Researcher: The target is acyl carrier protein from Eggerthellaceae: MEISTEQIKQIVENVNPSALNSDGLIEEGALDSLDIVTLVADFEEAVGASIDVSYITPENFSSIEAMAAFLKKAQGEN

The starting nanobody, numbered sequentially: QVQLVESGGGSVQAGGSLRLSCAASGRTDGLLLMAWFRQAPGKERENVAVIQLHNGSTYYAESVKGRFTISRDNAKNTVYLQMNSLKPEDTAVYYCAASVFLSEKPTLPSAYEYWGQGTQVTVSS

Backbone model:
């Protein structure tokens, strides 16, 4: 199941409403360790697949577009 | 929020050993990297060792390979640095660092969001 950028944006805002700026970028340091764990769990539920820990990189969590790209790859690996 | 507290620093004669500890507290569930860095007077902070918390994989700077070992407590978010065969060149403030990400460049200080206050290690000849 492919997740849309709008779905990703809503998930991020639900986890931390301050993390995302108007350009779709995640401010450096805005997401703490609990936020990341929660985001991964919510992403896994939304895409219906597990996400390997190798995807949890600063680049993949730097923007909504980066999240969309890595989630598409992670779905293909299941 | 994560707090890191180092302990175990001190003074030792060359050839001696010390064991540093770094206790992580707070919201530690998502930590993926922990590392030791050091900074000697007049030098830049440099990586000493890295451990990936999810799989236990380790990395060491060339200057400490075979002498230092990074390890972790499986039940706790505590990381250790066993320092053997210490040399005067190892004299520095040692810092613990942690990250929620698997950085491609884990030897750079910029890879880490959380830092301890540092603990002094002094090796006399």
């Amino acid at each position: 199941m492919e997740i849309s950028t709008e779905q990703i944006k809503q998930i991020v805002e639900n986890v931390n409403p301050s993390a995302l700026n108007s350009d779709g970028l995640i401010e450096e340091g805005a997401l703490d360790s609990l936020d990341i764990v929660t985001l991964v769990a919510d992403f896994e539920e939304a895409v219906g697949a597990s996400i390997d820990v190798s995807y949890i990189t600063p680049e993949n969590f730097s923007s909504i577009e980066a999240m969309a790209a890595f989630l598409k790859k992670a779905q293909g690996e299941n | 929020q994560v707090q890191l507290v180092e302990s175990g620093g001190g003074s030792v004669q060359a050839g001696g050993s010390l064991r540093l500890s770094c206790a992580a507290s707070g919201r530690t569930d998502g930590l993926l990297l922990m590392a030791w860095f050091r900074q000697a007077p007049g030098k830049e902070r440099e990586n000493v060792a890295v451990i990936q918390l999810h799989n236990g994989s380790t990395y060491y700077a060339e200057s400490v390979k075979g002498r230092f070992t990074i390890s972790r407590d499986n039940a706790k978010n505590t990381v250790y640095l066993q320092m053997n065969s210490l040399k005067p060149e190892d004299t520095a403030v040692y810092y613990c660092a942690a990250s929620v990400f698997l950085s491609e460049k884990p030897t750079l200080p910029s890879a880490y969001e959380y830092w301890g206050q540092g603990t002094q290690v002094t090796v006399s000849s």

Modeller: All structures and outcomes here are predictions, with nothing measured.

Researcher: In the binder, take arginine 27 to lysine, aspartate 29 and glycine 30 to asparagine, and histidine 54 to arginine. Arg27 contacts target Ser33 and Leu34, His54 meets target Val53, and the others barely reach. Is complex formation favoured?

Modeller: Strongly disfavoured, in the prediction. No reliable pose emerges to explain why.

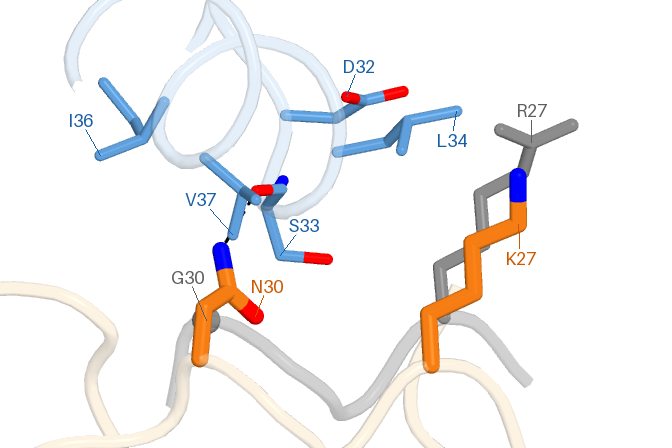
Mutations to Asn30 and Lys27 near target Ser33 and Val37, with old side chains gray, new ones orange and target residues blue. The close-ups each come from a single predicted structure, whose polar contacts are dashed; the description keeps to bonds found in a majority of the models.

Researcher: Gly30 grazes the target, while Val100 rests against its Ser33 and Ile36. Do glycine 30 to histidine and valine 100 to asparagine undermine the starting design?

Modeller: Yes, predicted binding weakens. The pose is uncertain, but polar asparagine may suit target Ile36 poorly.

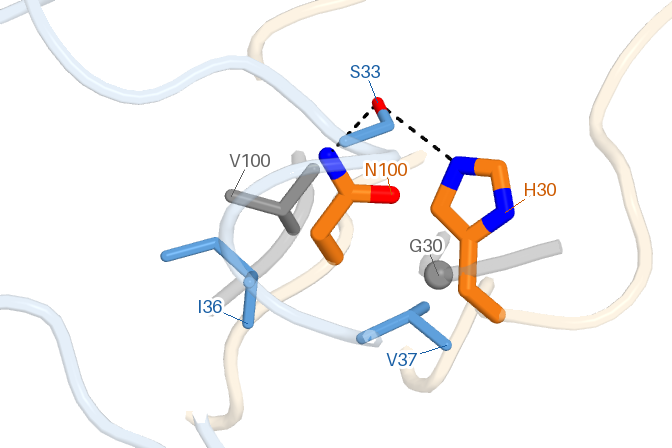
Mutations to Asn100 and His30 near target Ser33 and Ile36.

Researcher: What happens to affinity with aspartate 29 and leucine 32 to isoleucine, phenylalanine 101 to tryptophan, and leucine 102 to valine? Both leucines contact target Val53 and Ile56; Phe101 covers target Ile36, Ile56, Thr57, Pro58 and Phe61.

Modeller: Predicted affinity falls, with no dependable pose. The replacements are all hydrophobic, so shape may matter too.

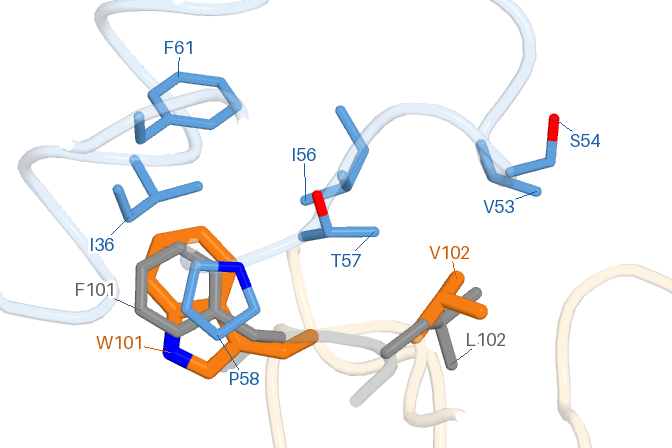
Mutations to Trp101 and Val102 near target Ile56 and Phe61.

Researcher: Take leucine 102 to methionine, serine 103 to threonine, glutamate 113 to glutamine and tyrosine 114 to aspartate. Ser103 grazes target Pro58, Tyr114 grazes target Asp32 and Ser33, and Glu113 lacks steady contact. Does this hurt or help?

Modeller: It helps predicted binding, giving the best design so far. Met102 keeps leucine's packing against target Val53 and backbone hydrogen bond with Ile56. Asp114 gains a hydrogen bond to target Ser33, which may contribute.

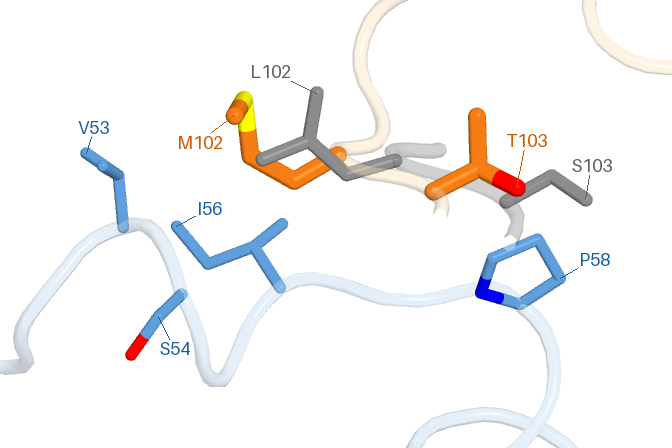
Mutations to Met102 and Thr103 near target Val53 and Pro58.

Researcher: Could aspartate 29 to glutamate, leucine 32 to histidine, valine 100 to arginine and phenylalanine 101 to tyrosine boost binding? The last three cover the target's patch around Ile36 and Ile56.

Modeller: No, expected binding drops sharply. No pose is trustworthy, but polar groups probably suit that greasy patch badly.

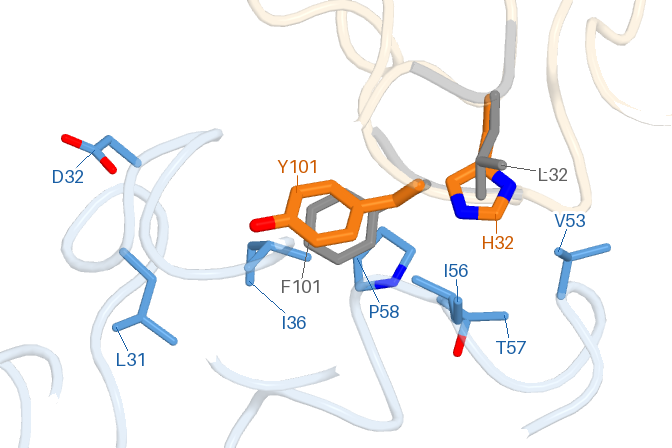
Mutations to Tyr101 and His32, overlaid on the earlier pose, near target Ile36 and Ile56.

Researcher: Is the complex favoured by leucine 32 to phenylalanine, with glycine 30, histidine 54 and phenylalanine 101 to lysine? Their present contacts include target Val53, Ile56 and Phe61.

Modeller: It is predicted to be heavily disfavoured, without a clear pose. Burying lysine's charge could be costly.

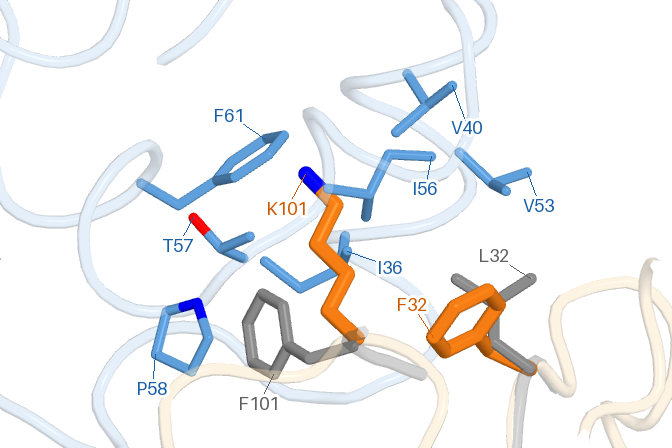
Mutations to Lys101 and Phe32, overlaid on the earlier pose, near target Val53 and Phe61.

Researcher: Do arginine 27 to tryptophan, aspartate 29 and valine 100 to tyrosine, and phenylalanine 101 to valine undermine binding? All four border the target's Ser33 to Val37 helix.

Modeller: Yes, severely, in the model. Placement is unresolved; the changed sizes may spoil the fit.

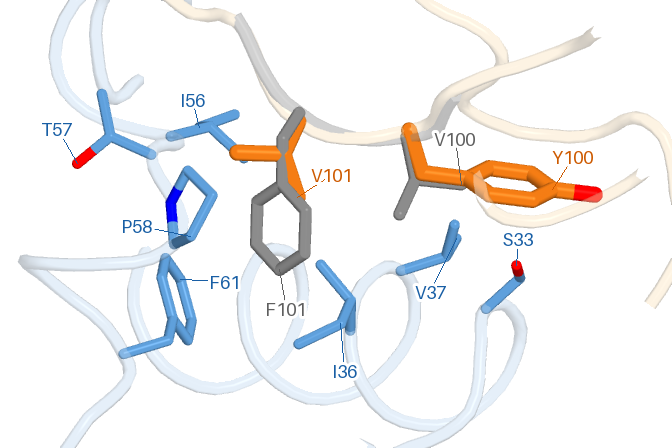
Mutations to Val101 and Tyr100, overlaid on the earlier pose, near target Ser33 and Ile36.

Researcher: Asp29 and Gly30 only brush target Val37. What does affinity do with aspartate 29 to leucine and glycine 30 to arginine?

Modeller: Predicted affinity rises, and both mutations carry forward. Leu29 has no steady contact, but Arg30 forms a salt bridge with target Glu44, and Val100 now also meets target Val37. Either gain could contribute.

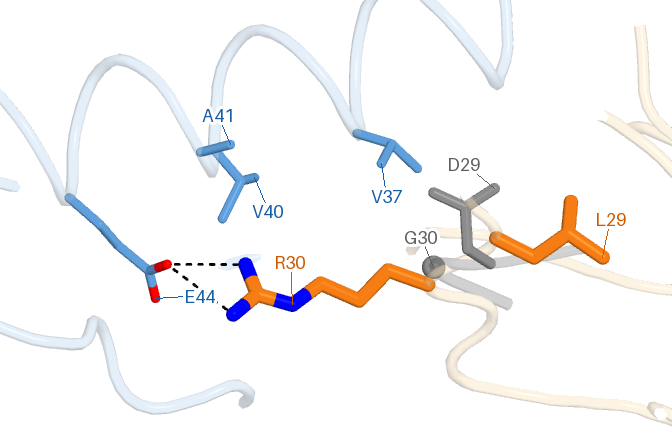
Mutations to Arg30 and Leu29 near target Val37 and Glu44.

Researcher: Do glycine 56 to aspartate, methionine 102 to leucine, proline 106 to phenylalanine and aspartate 114 to tyrosine hurt or help? Only Met102 and Asp114 hold the target, at Val53, Ile56 and Ser33.

Modeller: They hurt predicted binding greatly. The pose is unreliable, though removing Asp114's hydrogen bond may matter.

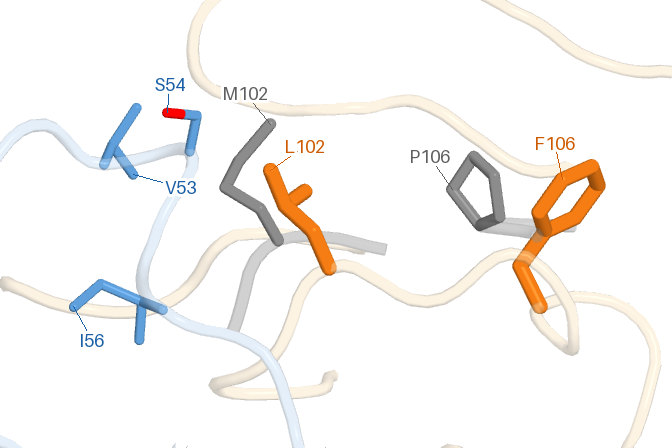
Mutations to Leu102 and Phe106, with target Val53 and Ile56.

Researcher: Could arginine 30 to glycine, methionine 102 to leucine, glutamate 104 to aspartate and glutamine 113 to glutamate strengthen binding? Arg30 pairs with target Glu44, Glu104 lacks steady contact, and Gln113 skims target Ser33.

Modeller: No, modelled binding is much weaker. Leu102 keeps methionine's contacts, but the salt bridge and Val100's packing against target Val37 vanish, a possible cause.

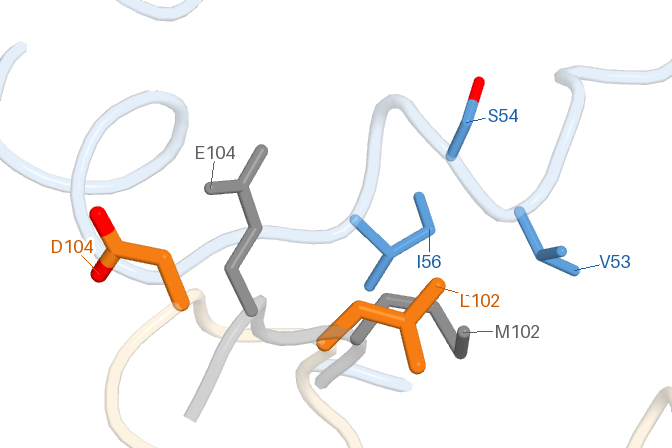
Mutations to Leu102 and Asp104, with target Val53 and Ile56.

Researcher: Is the complex favoured by those same mutations at 30, 102 and 104, plus aspartate 114 to tyrosine, replacing target Ser33's partner?

Modeller: Strongly disfavoured, as computed. The same contacts go, along with Asp114's hydrogen bond. Arg27 gains bonds to target Asp32 and Ser33, apparently too little to compensate.

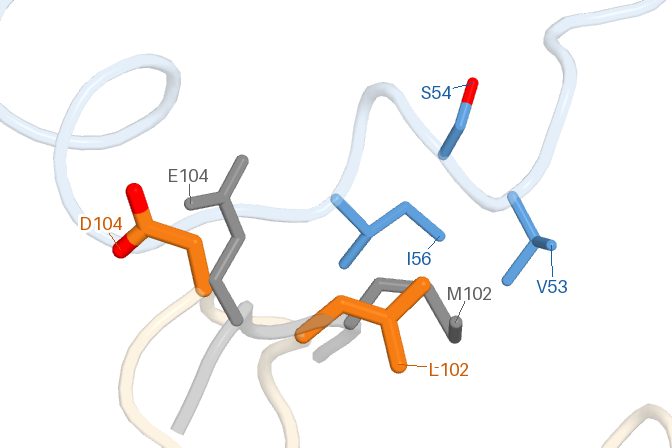
Mutations to Leu102 and Asp104, with target Val53, Ser54 and Ile56.

Researcher: Do arginine 30 and methionine 102 to proline, valine 100 to isoleucine and phenylalanine 101 to leucine undermine binding? Their partners include target Glu44, Ile56 and Ile36.

Modeller: Yes, the predicted loss is large, with no settled pose. Proline restricts the backbone and lacks an amide hydrogen, possibly disrupting the pairing with target Ile56.

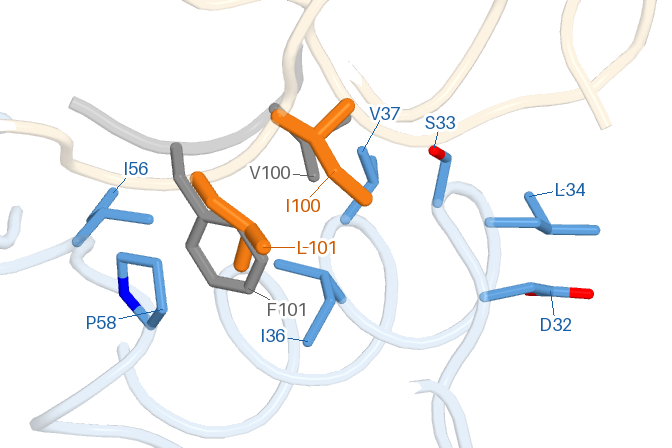
Mutations to Leu101 and Ile100, overlaid on the earlier pose, near target Ile36 and Val37.

Researcher: How does affinity respond to arginine 30 to glycine, methionine 102 to leucine, threonine 103 to serine and glutamine 113 to glutamate? The first two hold target Glu44, Val53 and Ile56; the others touch little.

Modeller: Predicted affinity falls steeply. The salt bridge, Val100's contact with target Val37 and Asp114's hydrogen bond all disappear, suggesting that the mutations disturb unchanged residues too.

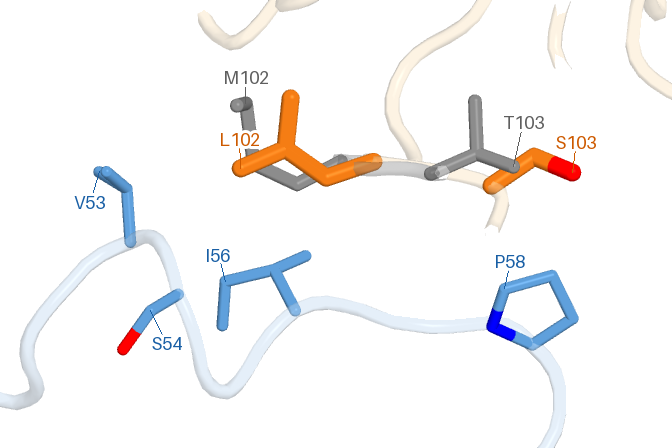
Mutations to Leu102 and Ser103 near target Val53 and Pro58.

Researcher: Do methionine 102 to leucine, glutamate 104 to aspartate, glutamine 113 to glutamate and aspartate 114 to tyrosine hurt or help? The contacts involved are target Val53, Ile56 and Ser33.

Modeller: They hurt predicted binding badly, leaving the pose uncertain. Arg30 remains, so this loop appears to matter independently.

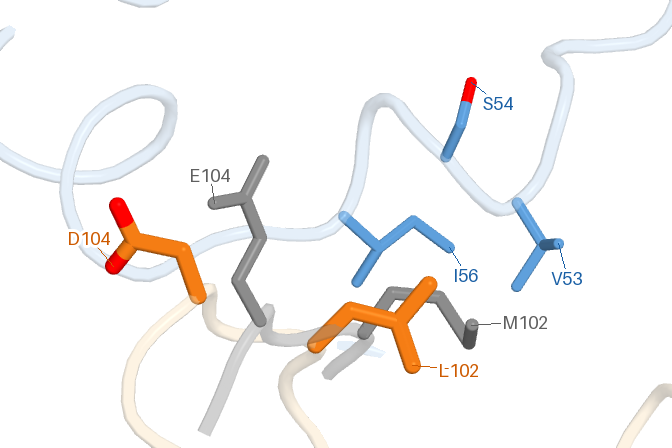
Mutations to Leu102 and Asp104, with target Val53 and Ile56.

Researcher: Could threonine 28 to methionine, leucine 32 to glutamine, phenylalanine 101 to valine and aspartate 114 to asparagine boost binding? Thr28 grazes target Val37; the others engage target Ile56 or Ser33.

Modeller: No, expected binding is far lower. Without a credible pose, lost hydrophobic coverage is only a guess.

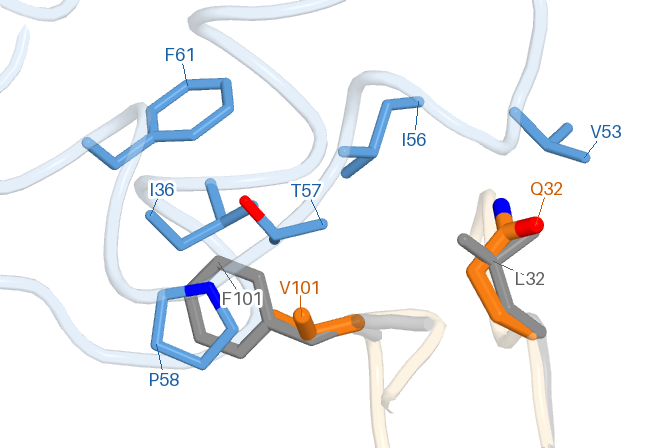
Mutations to Val101 and Gln32, overlaid on the earlier pose, near target Val53 and Ile56.

Researcher: Arg27 lies against target Leu34, and Phe101 against the patch around target Phe61. Do arginine 27 to histidine and phenylalanine 101 to tyrosine favour the complex?

Modeller: They are predicted to disfavour it. Both keep their partners and Arg30 adds target Val40, so contacts don't explain the decline.

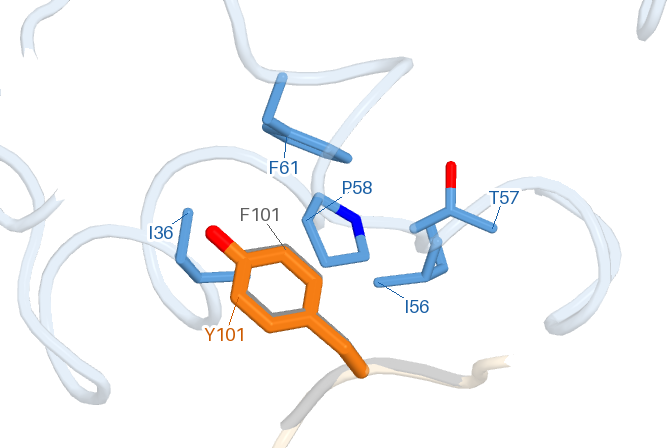
Mutation to Tyr101 near target Ile36, Pro58 and Phe61.

Researcher: Do arginine 30 to lysine, opposite target Glu44, and leucine 32 to histidine, against target Val53 and Ile56, undermine the best design so far?

Modeller: Yes, greatly, and the predicted pose is unclear. Lysine preserves the charge, so suspicion leans toward polar histidine, though neither mutation is isolated.

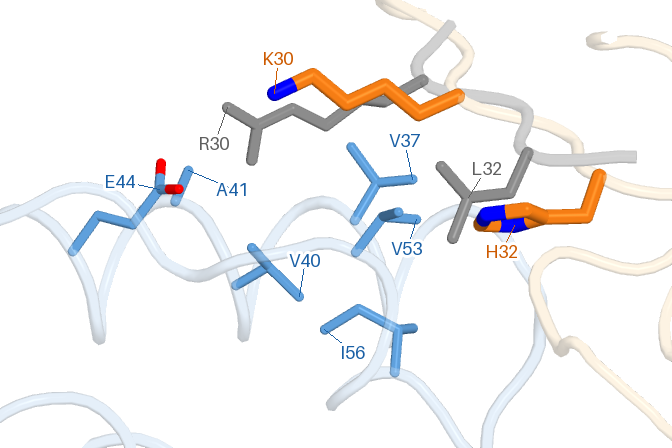
Mutations to His32 and Lys30 near target Glu44 and Val53.

Researcher: What happens to affinity with leucine 29 to isoleucine, leucine 31 to phenylalanine, proline 106 to histidine and glutamine 113 to glutamate? Only Gln113 even brushes the target, at Ser33.

Modeller: Predicted affinity rises, making this the best design so far. Ile29 settles against target Ser33 and Leu34, a plausible reason, while Phe31 and His106 make no steady contact. Arg30's salt bridge is lost, so it seems dispensable.

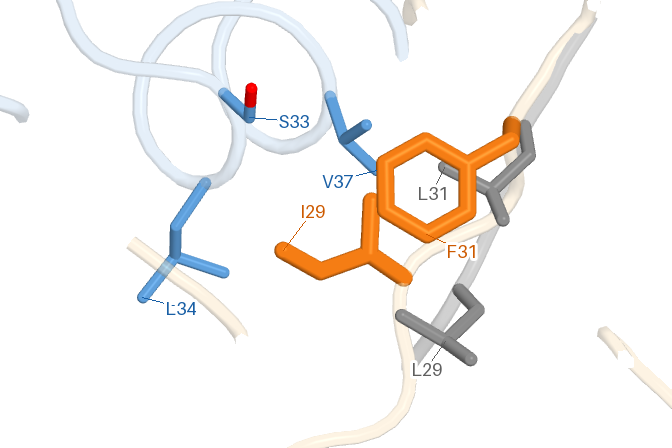
Mutations to Ile29 and Phe31, with target Ser33 and Leu34.

Researcher: Do leucine 32 and aspartate 114 to threonine, methionine 102 to leucine and glutamate 113 to glycine hurt or help? Between them they touch target Val53, Ile56 and Ser33.

Modeller: They hurt predicted binding severely. The hydrogen bonds survive, but packing dwindles at 32 and 102, and Val100 loses target Val37. Hydrogen bonds alone seem insufficient.

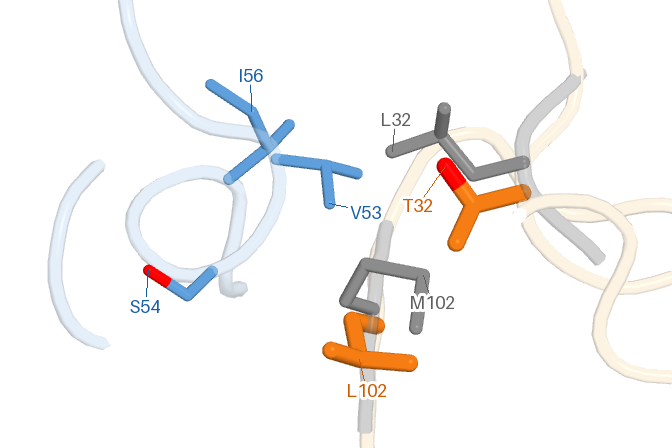
Mutations to Leu102 and Thr32 near target Val53 and Ile56.

Researcher: Which variant is best overall?

Modeller: The one carrying Ile29, Arg30, Phe31, Met102, Thr103, His106 and Asp114. It is predicted to bind far better than the start, with moderate confidence in its interface: QVQLVESGGGSVQAGGSLRLSCAASGRTIRFLLMAWFRQAPGKERENVAVIQLHNGSTYYAESVKGRFTISRDNAKNTVYLQMNSLKPEDTAVYYCAASVFMTEKHTLPSAYEDWGQGTQVTVSS

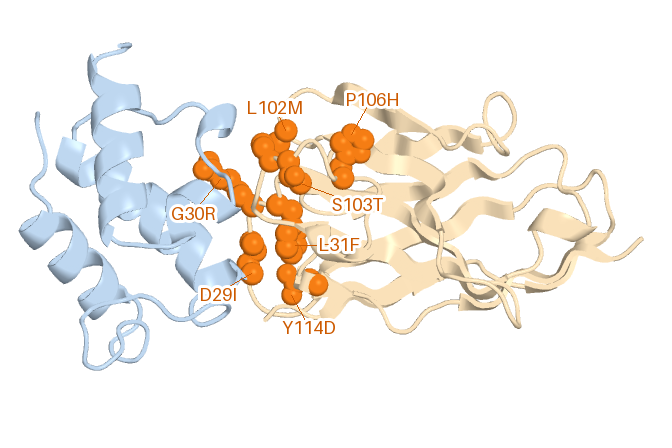
The final complex, with target pale blue, binder pale orange and side chains differing from the start as orange spheres.

Researcher: What does this target want from a binder?

Modeller: The predictions favour well-fitted hydrophobic side chains: Phe101's ring across target Ile36, Ile56, Thr57, Pro58 and Phe61, compact Val100 against target Ile36 and Val37, and Leu32 and Met102 beside His54 on target Val53. Ile29 and Arg27 cover target Leu34. Hydrogen bonds complete the fit, from Met102's backbone to target Ile56 and from Asp114 to target Ser33.

They argue against polar or charged residues at binder positions 32, 100 and 101, resizing Phe101, proline at 102, and returning to Leu102 or Tyr114. Mutations always came in groups, so each single-position preference remains an inference.